# Antibody Fv substitutions against a bacterial acylphosphatase

The starting design was an antibody Fv modelled against a helical face of a bacterial acylphosphatase and the strands beside it. All structures and binding effects described here were computed, and none was measured.

Target: MTEAQANKRIHIWVTGRVQAVGFRAFVEGKAHRLSLTGWVRNVGNDTVEAVAEGEKRRVEEFLMTVKQGPLGSRVDETRVESEPVTGEFSEFSVRRSQ

Starting design: VH: QVQLVQSGAEVKKPGASVKVSCKASGYTFTNYYMHWVRQAPGQGLEWMGRIDPDDGDTKYAPRLQDRVTMTRDTSTSTVYMELSSLRSEDTAVYYCARALFSYSGGFDYWGQGTTVTVSS VL: DVVMTQSPLSLPVTLGQPASISCKSSQSLVLFDFFILLNWFQQRPGQSPRRLIYEASDRASGVPDRFSGSGSGTDFTLKISRVEAEDVGVYYCMQTLEDPFTFGQGTRLEIK

Predicted structure:
Amino acid sequence: MTEAQANKRIHIWVTGRVQAVGFRAFVEGKAHRLSLTGWVRNVGNDTVEAVAEGEKRRVEEFLMTVKQGPLGSRVDETRVESEPVTGEFSEFSVRRSQ
Amino acid sequence: QVQLVQSGAEVKKPGASVKVSCKASGYTFTNYYMHWVRQAPGQGLEWMGRIDPDDGDTKYAPRLQDRVTMTRDTSTSTVYMELSSLRSEDTAVYYCARALFSYSGGFDYWGQGTTVTVSS
Amino acid sequence: DVVMTQSPLSLPVTLGQPASISCKSSQSLVLFDFFILLNWFQQRPGQSPRRLIYEASDRASGVPDRFSGSGSGTDFTLKISRVEAEDVGVYYCMQTLEDPFTFGQGTRLEIK
Repeated sequence: MTEAQANKRIHIWVTGRVQAVGFRAFVEGKAHRLSLTGWVRNVGNDTVEAVAEGEKRRVEEFLMTVKQGPLGSRVDETRVESEPVTGEFSEFSVRRSQ
Repeated sequence: QVQLVQSGAEVKKPGASVKVSCKASGYTFTNYYMHWVRQAPGQGLEWMGRIDPDDGDTKYAPRLQDRVTMTRDTSTSTVYMELSSLRSEDTAVYYCARALFSYSGGFDYWGQGTTVTVSS
Repeated sequence: DVVMTQSPLSLPVTLGQPASISCKSSQSLVLFDFFILLNWFQQRPGQSPRRLIYEASDRASGVPDRFSGSGSGTDFTLKISRVEAEDVGVYYCMQTLEDPFTFGQGTRLEIK
């Protein structure tokens, strides 16, 4: 196991019918199950934005799951960026919409 | 110690159904997906599907979707795989395999396998 | 379905010599340029499969360092630097990027 790649941080934007469909609660629930830290929020009227940090394989699972989205959503596009791990988050939370 | 203990061997006639069980112990049952993989005699591995024991959500391989059903009983930490309308080509060893993740790096513990023989 | 093609299907090897197994997928297994959803399994005679490699190159816990995986995109390789008697068995690659998950046909490693 490669310890240097054990933790990873990603920044995700999903666009589509992703607001008012329980998407943030879905993301929060998956992050908690995977023991990831970070946050999720709505942006504008068609985007959900999230940051997730934790063990590489758990982050990979999170990303695959978020791309699918919850029942009732439609994910049209997914943008993902890798970011330096900081360890700044102690939990996974829902943040105010922007 | 994680253990996956499967039910015993089955002999079935074509057209019948079989239900194989996989009892989990040594970990929190609802935190891990359970996958089913089968292996016909002298053949390779075929993924059949998986169940999330937390909510019962399932995904099945498309070519088996009409005949396979996976269920779980959280009170006994047991997953079941039922395959109906059996054919001779369903003769195989059936394995359950645990995975923390549905996509990444799974199948860390496997059951011992259950032989199902379909003969006329 | 993603088709996984292994070669060779039969691999006789002299003890202590290296072995190399190829796995090719019908589509890229790379997710967002930094995850690779390709795994390798070993099945010894009469046993359940066991995981060797995940993410194309990461060894699973308890797997000896003589096993290594490499590759990206559609071309992957499993190498054993020095084959030991306990390495006899069938080796499978598996992709988990797309449902259904699919395995290669298997490569039977034997000591000659």

Binder residues are marked HC (heavy chain) or LC (light chain), and unmarked residues belong to the target. Numbering is sequential along each chain.

In CDR-H3, HC F101 lay among target L34, R57, R58 and E61, while the backbones of HC S102 and HC Y103 hydrogen-bonded to E61. CDR-L1 spread LC L31, LC F32, LC F34 and LC F35 across helix and strands. HC D52 formed a salt bridge with R33.

## The rim near target R57 and R33

LC Y54W ranked about level with the starting design, which remained the running best. Both rings rested against R57 from this framework position, suggesting that the larger one added little. HC S102 lost a hydrogen bond to E61, while HC S104 gained one through its backbone and HC Y103 settled against the same glutamate.

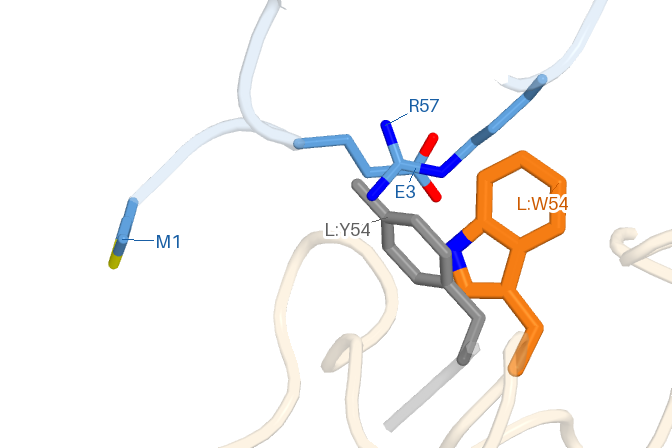
LC Y54W is shown with the old side chain in gray, the new one in orange, and target M1, E3 and R57 in blue. In every panel, a dashed line is a polar contact in that particular model; a bond that most other predictions lack is treated as absent in the text.

HC Y32L, in CDR-H1, left the ranking essentially unchanged. The tyrosine had only grazed R33 and the leucine made no lasting target contact, so this position probably contributed little.

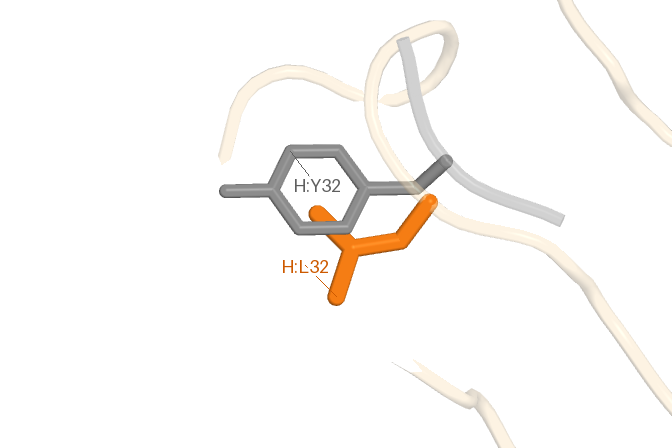
HC Y32L is shown with no target residue near enough to draw.

## CDR-H3 and CDR-L1 along the helix

HC F101S was computed to be strongly unfavorable. The phenylalanine had nestled among L34, R57, R58 and E61, and the serine design could not be placed reliably. Arginine and glutamate have nonpolar stems beneath their charged tips, and serine was probably too small and polar to cover them.

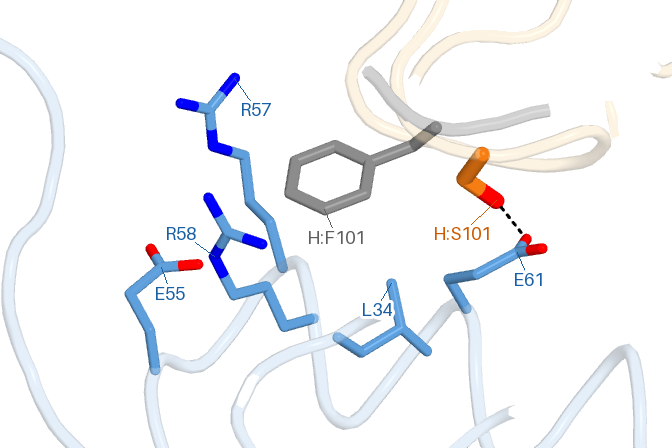
HC F101S is shown with target L34, E55, R57, R58 and E61.

LC L31K ranked lower than the running best. The leucine had touched L63, M64 and K67, whereas the lysine's placement was uncertain. A positive charge would plausibly sit poorly on this largely nonpolar patch, beside a target lysine.

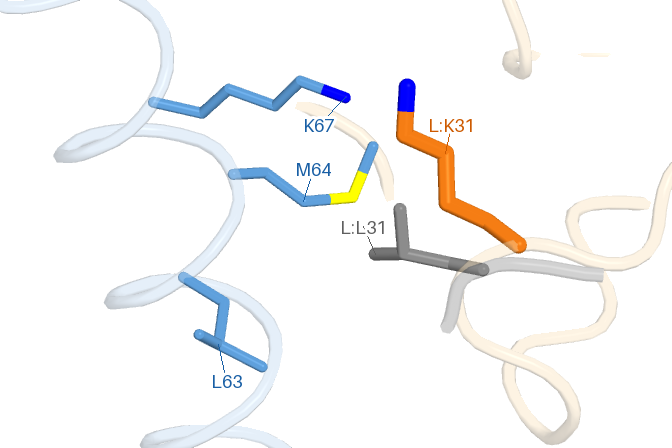
LC L31K appears beside target L63, M64 and K67.

The predicted effect of HC D52N with HC S104N was strongly negative. The CDR-H2 aspartate had paired with R33, and the serine had lain against E60. Asparagine removes the charge at the first site and adds bulk at the second, but no dependable structure emerged, and either could have been responsible.

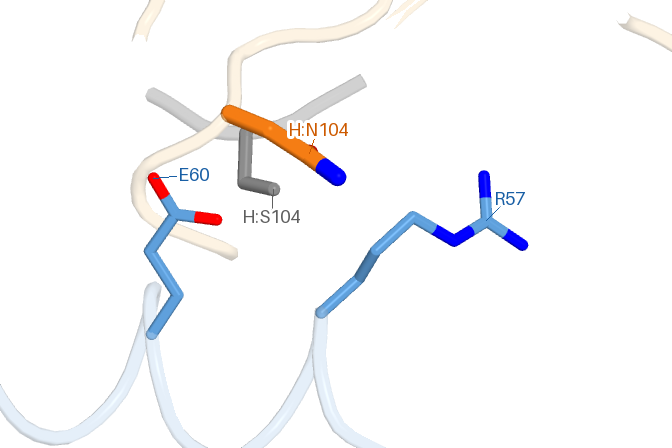
HC S104N, laid onto the earlier design's pose, is shown with target R57 and E60.

HC F101A with LC L31M was expected to hurt considerably. The new contacts could not be established. Alanine lacks the ring that had covered R57, R58 and E61, while methionine offers L63 and M64 a more flexible partner than leucine. The earlier serine result cast suspicion on the alanine, without isolating it.

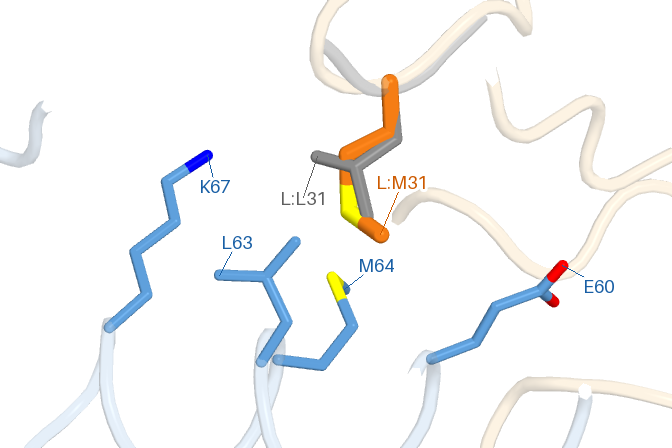
LC L31M is shown with target E60, L63, M64 and K67.

The design combining HC L100E and LC F32Y ranked far lower. The leucine had only brushed R58, and the phenylalanine had lain against L63, K67, T78 and V80. Burying a tyrosine hydroxyl there may be costly, but the binding mode was unresolved and the glutamate's share unknown.

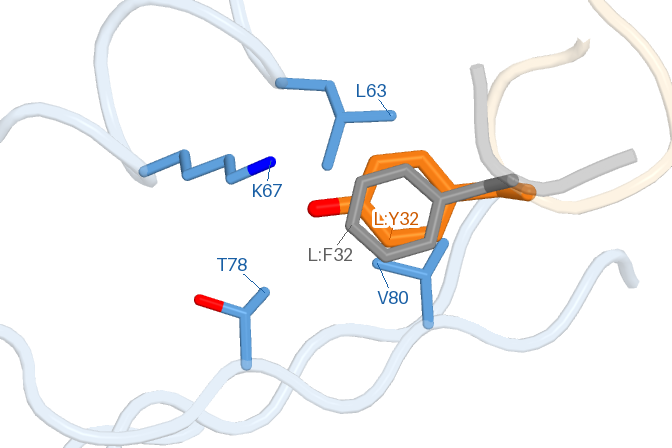
LC F32Y appears with target L63, K67, T78 and V80.

HC Y32Q with HC S102Y was computed to be unfavorable. The original tyrosine had been marginal to R33, whereas the serine had hydrogen-bonded to E61 through both backbone and side chain. A bulky ring might crowd that spot, although no trustworthy model was available and the substitutions were not separated.

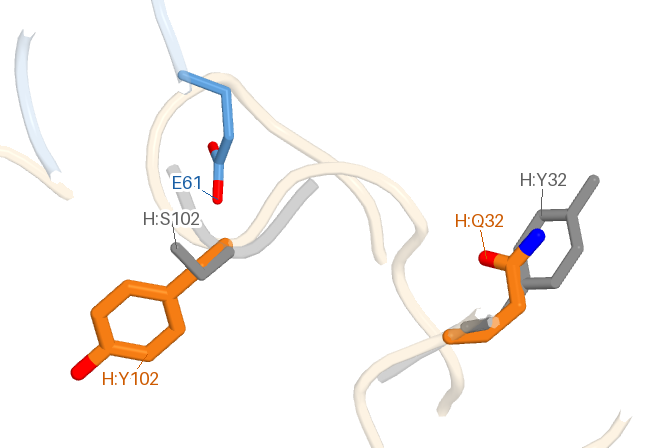
HC S102Y and HC Y32Q are shown with target E61.

With HC F101D and LC E55K, the modelled interface deteriorated sharply. LC E55, in CDR-L2, had sat near the like-charged target E60, so lysine might have eased a repulsion. Any such benefit may have been outweighed by replacing the ring beside E61 with a carboxylate. The design's orientation on the target remained uncertain.

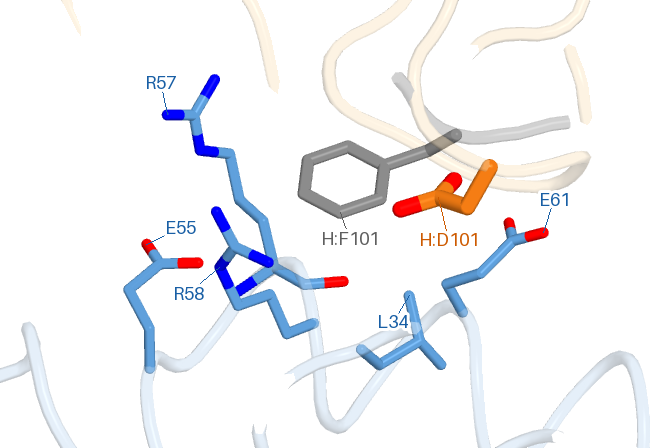
HC F101D, laid onto the earlier design's pose, is shown with target L34, E55, R57, R58 and E61.

HC F101L ranked higher and was carried forward as the running best. Leucine gave up the contact with L34 but stayed against R57, R58 and E61. Elsewhere, HC S104 met R57, LC R51 formed a salt bridge with E3, and LC S61 also reached E3. The site apparently needed nonpolar bulk more than an aromatic ring, and the smaller side chain may have let the Fv settle more favorably.

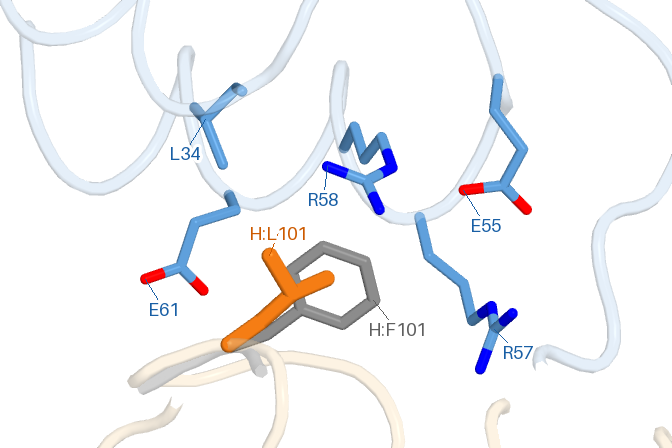
HC F101L is shown with target L34, E55, R57, R58 and E61.

Adding HC L100R and HC S102Y had a negative predicted effect. Arginine put a positive charge near R58, which the leucine had only skimmed, while tyrosine kept the serine's backbone hydrogen bond to E61. HC S104 gained a hydrogen bond to the R57 backbone, but LC R51 and LC S61 lost their contacts with E3. Charge repulsion and the tyrosine's bulk were both plausible causes.

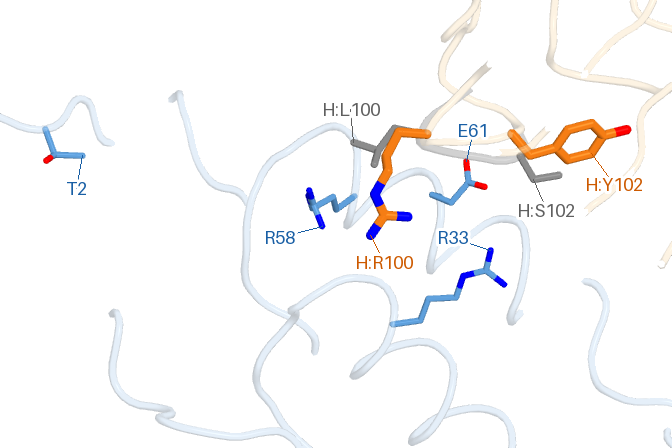
HC L100R and HC S102Y appear with target T2, R33, R58 and E61.

## Across the helix and neighboring strands

HC S104A with LC F34N was computed to be strongly favorable, and both joined HC F101L in the running best. Alanine lost the serine's hydrogen bond to E60 but still fitted against R57 and E60 and kept the backbone bond to E61. Asparagine traded the phenylalanine's contacts with K8, I10, V80 and S82 for a backbone hydrogen bond to K56.

Meanwhile, LC F32 left K67 and T78 and reached I10, E81 and S82, taking over part of the vacated strand surface, and LC D58 lost a salt bridge with K56. A better-seated CDR-L1 could explain the gain, as could a snugger fit of alanine against the helix. Neither substitution was tried alone.

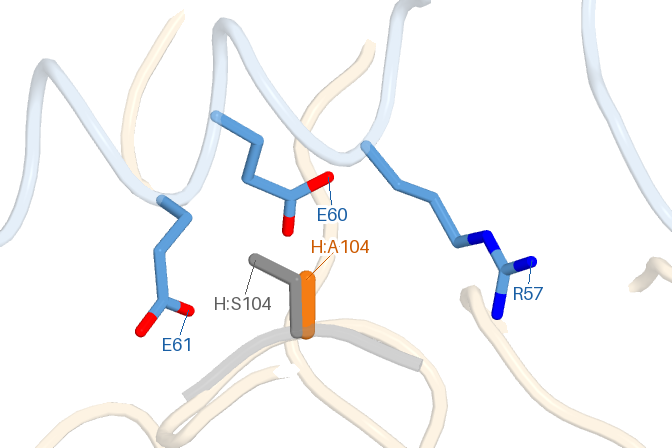
HC S104A is shown with target R57, E60 and E61.

HC L101K ranked far lower than this running best. Leucine had covered R57, R58 and E61, and the lysine design found no well-defined position. Although lysine could in principle pair with E61, its charge was probably unwelcome beside the arginines.

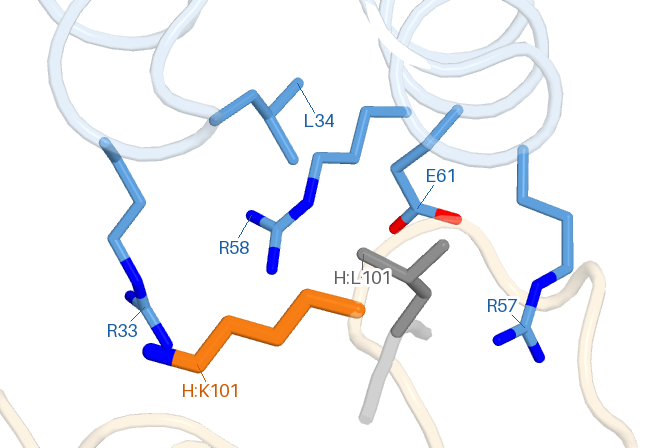
HC L101K, laid onto the earlier design's pose, is shown with target R33, L34, R57, R58 and E61.

Together, HC L101H and LC F32Y were expected to hurt greatly. Both added polarity where nonpolar side chains had sat, the leucine against R57, R58 and E61 and the phenylalanine against I10, L63, V80, E81 and S82. Either could have been disruptive, and the model was too uncertain to tell which.

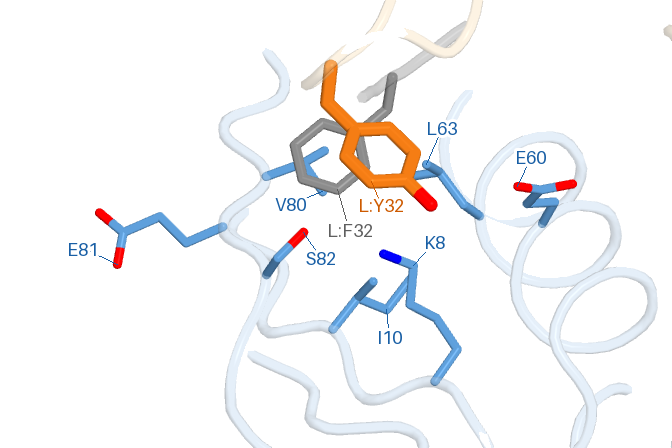
LC F32Y appears with target K8, I10, E60, L63, V80, E81 and S82.

With LC F35L, the modelled interface deteriorated markedly. Phenylalanine had spanned from K8 on a strand to K56, V59, E60 and L63 on the helix, whereas leucine reached only E60. HC A104 also parted from R57 and E60, and LC F32 from E81. New salt bridges, from HC D54 to R33 and from LC E55 and LC D58 to R57, apparently could not make up for the ring's broad surface.

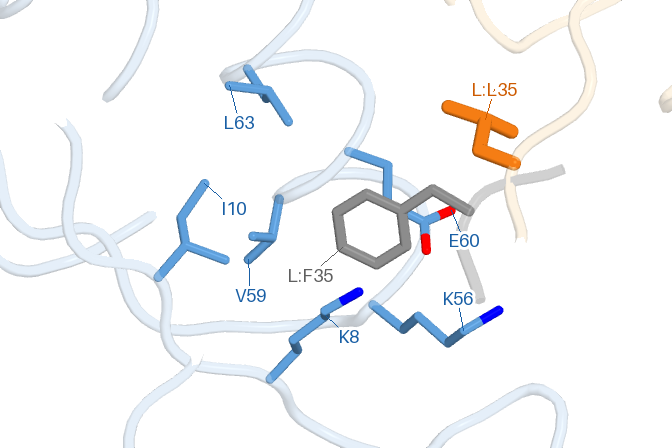
LC F35L is shown with target K8, I10, K56, V59, E60 and L63.

## The whole interface

The best design overall carried HC F101L, HC S104A and LC F34N. It ranked far higher than the start, and its interface was predicted with moderate confidence.

Final design: VH: QVQLVQSGAEVKKPGASVKVSCKASGYTFTNYYMHWVRQAPGQGLEWMGRIDPDDGDTKYAPRLQDRVTMTRDTSTSTVYMELSSLRSEDTAVYYCARALLSYAGGFDYWGQGTTVTVSS VL: DVVMTQSPLSLPVTLGQPASISCKSSQSLVLFDNFILLNWFQQRPGQSPRRLIYEASDRASGVPDRFSGSGSGTDFTLKISRVEAEDVGVYYCMQTLEDPFTFGQGTRLEIK

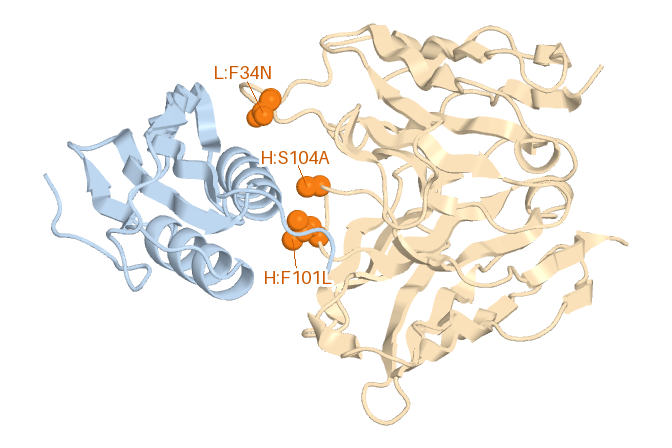
The final complex is shown with the target in pale blue, the binder in pale orange, and side chains that differ from the start as orange spheres.

The predictions favored a binder that covered the nonpolar parts of the target's charged helix and held E61 with backbone hydrogen bonds from HC 102 to HC 104. At HC 101 they preferred a hydrophobic side chain, with leucine ahead of phenylalanine. At LC 35 that order was reversed, with the ring bridging helix and strand. Leucine suited LC 31, against L63 and M64.

Evidence from paired substitutions alone supported alanine at HC 104 together with asparagine at LC 34, and keeping HC S102, LC F32 and the HC D52 salt bridge to R33. HC 32 and LC 54 each tolerated a replacement without benefit.

The predictions argued against serine or lysine at HC 101, lysine at LC 31 and loss of the ring at LC 35. Less directly, they disfavored other small or polar residues at HC 101, either charge at HC 100, and tyrosine at HC 102 or LC 32.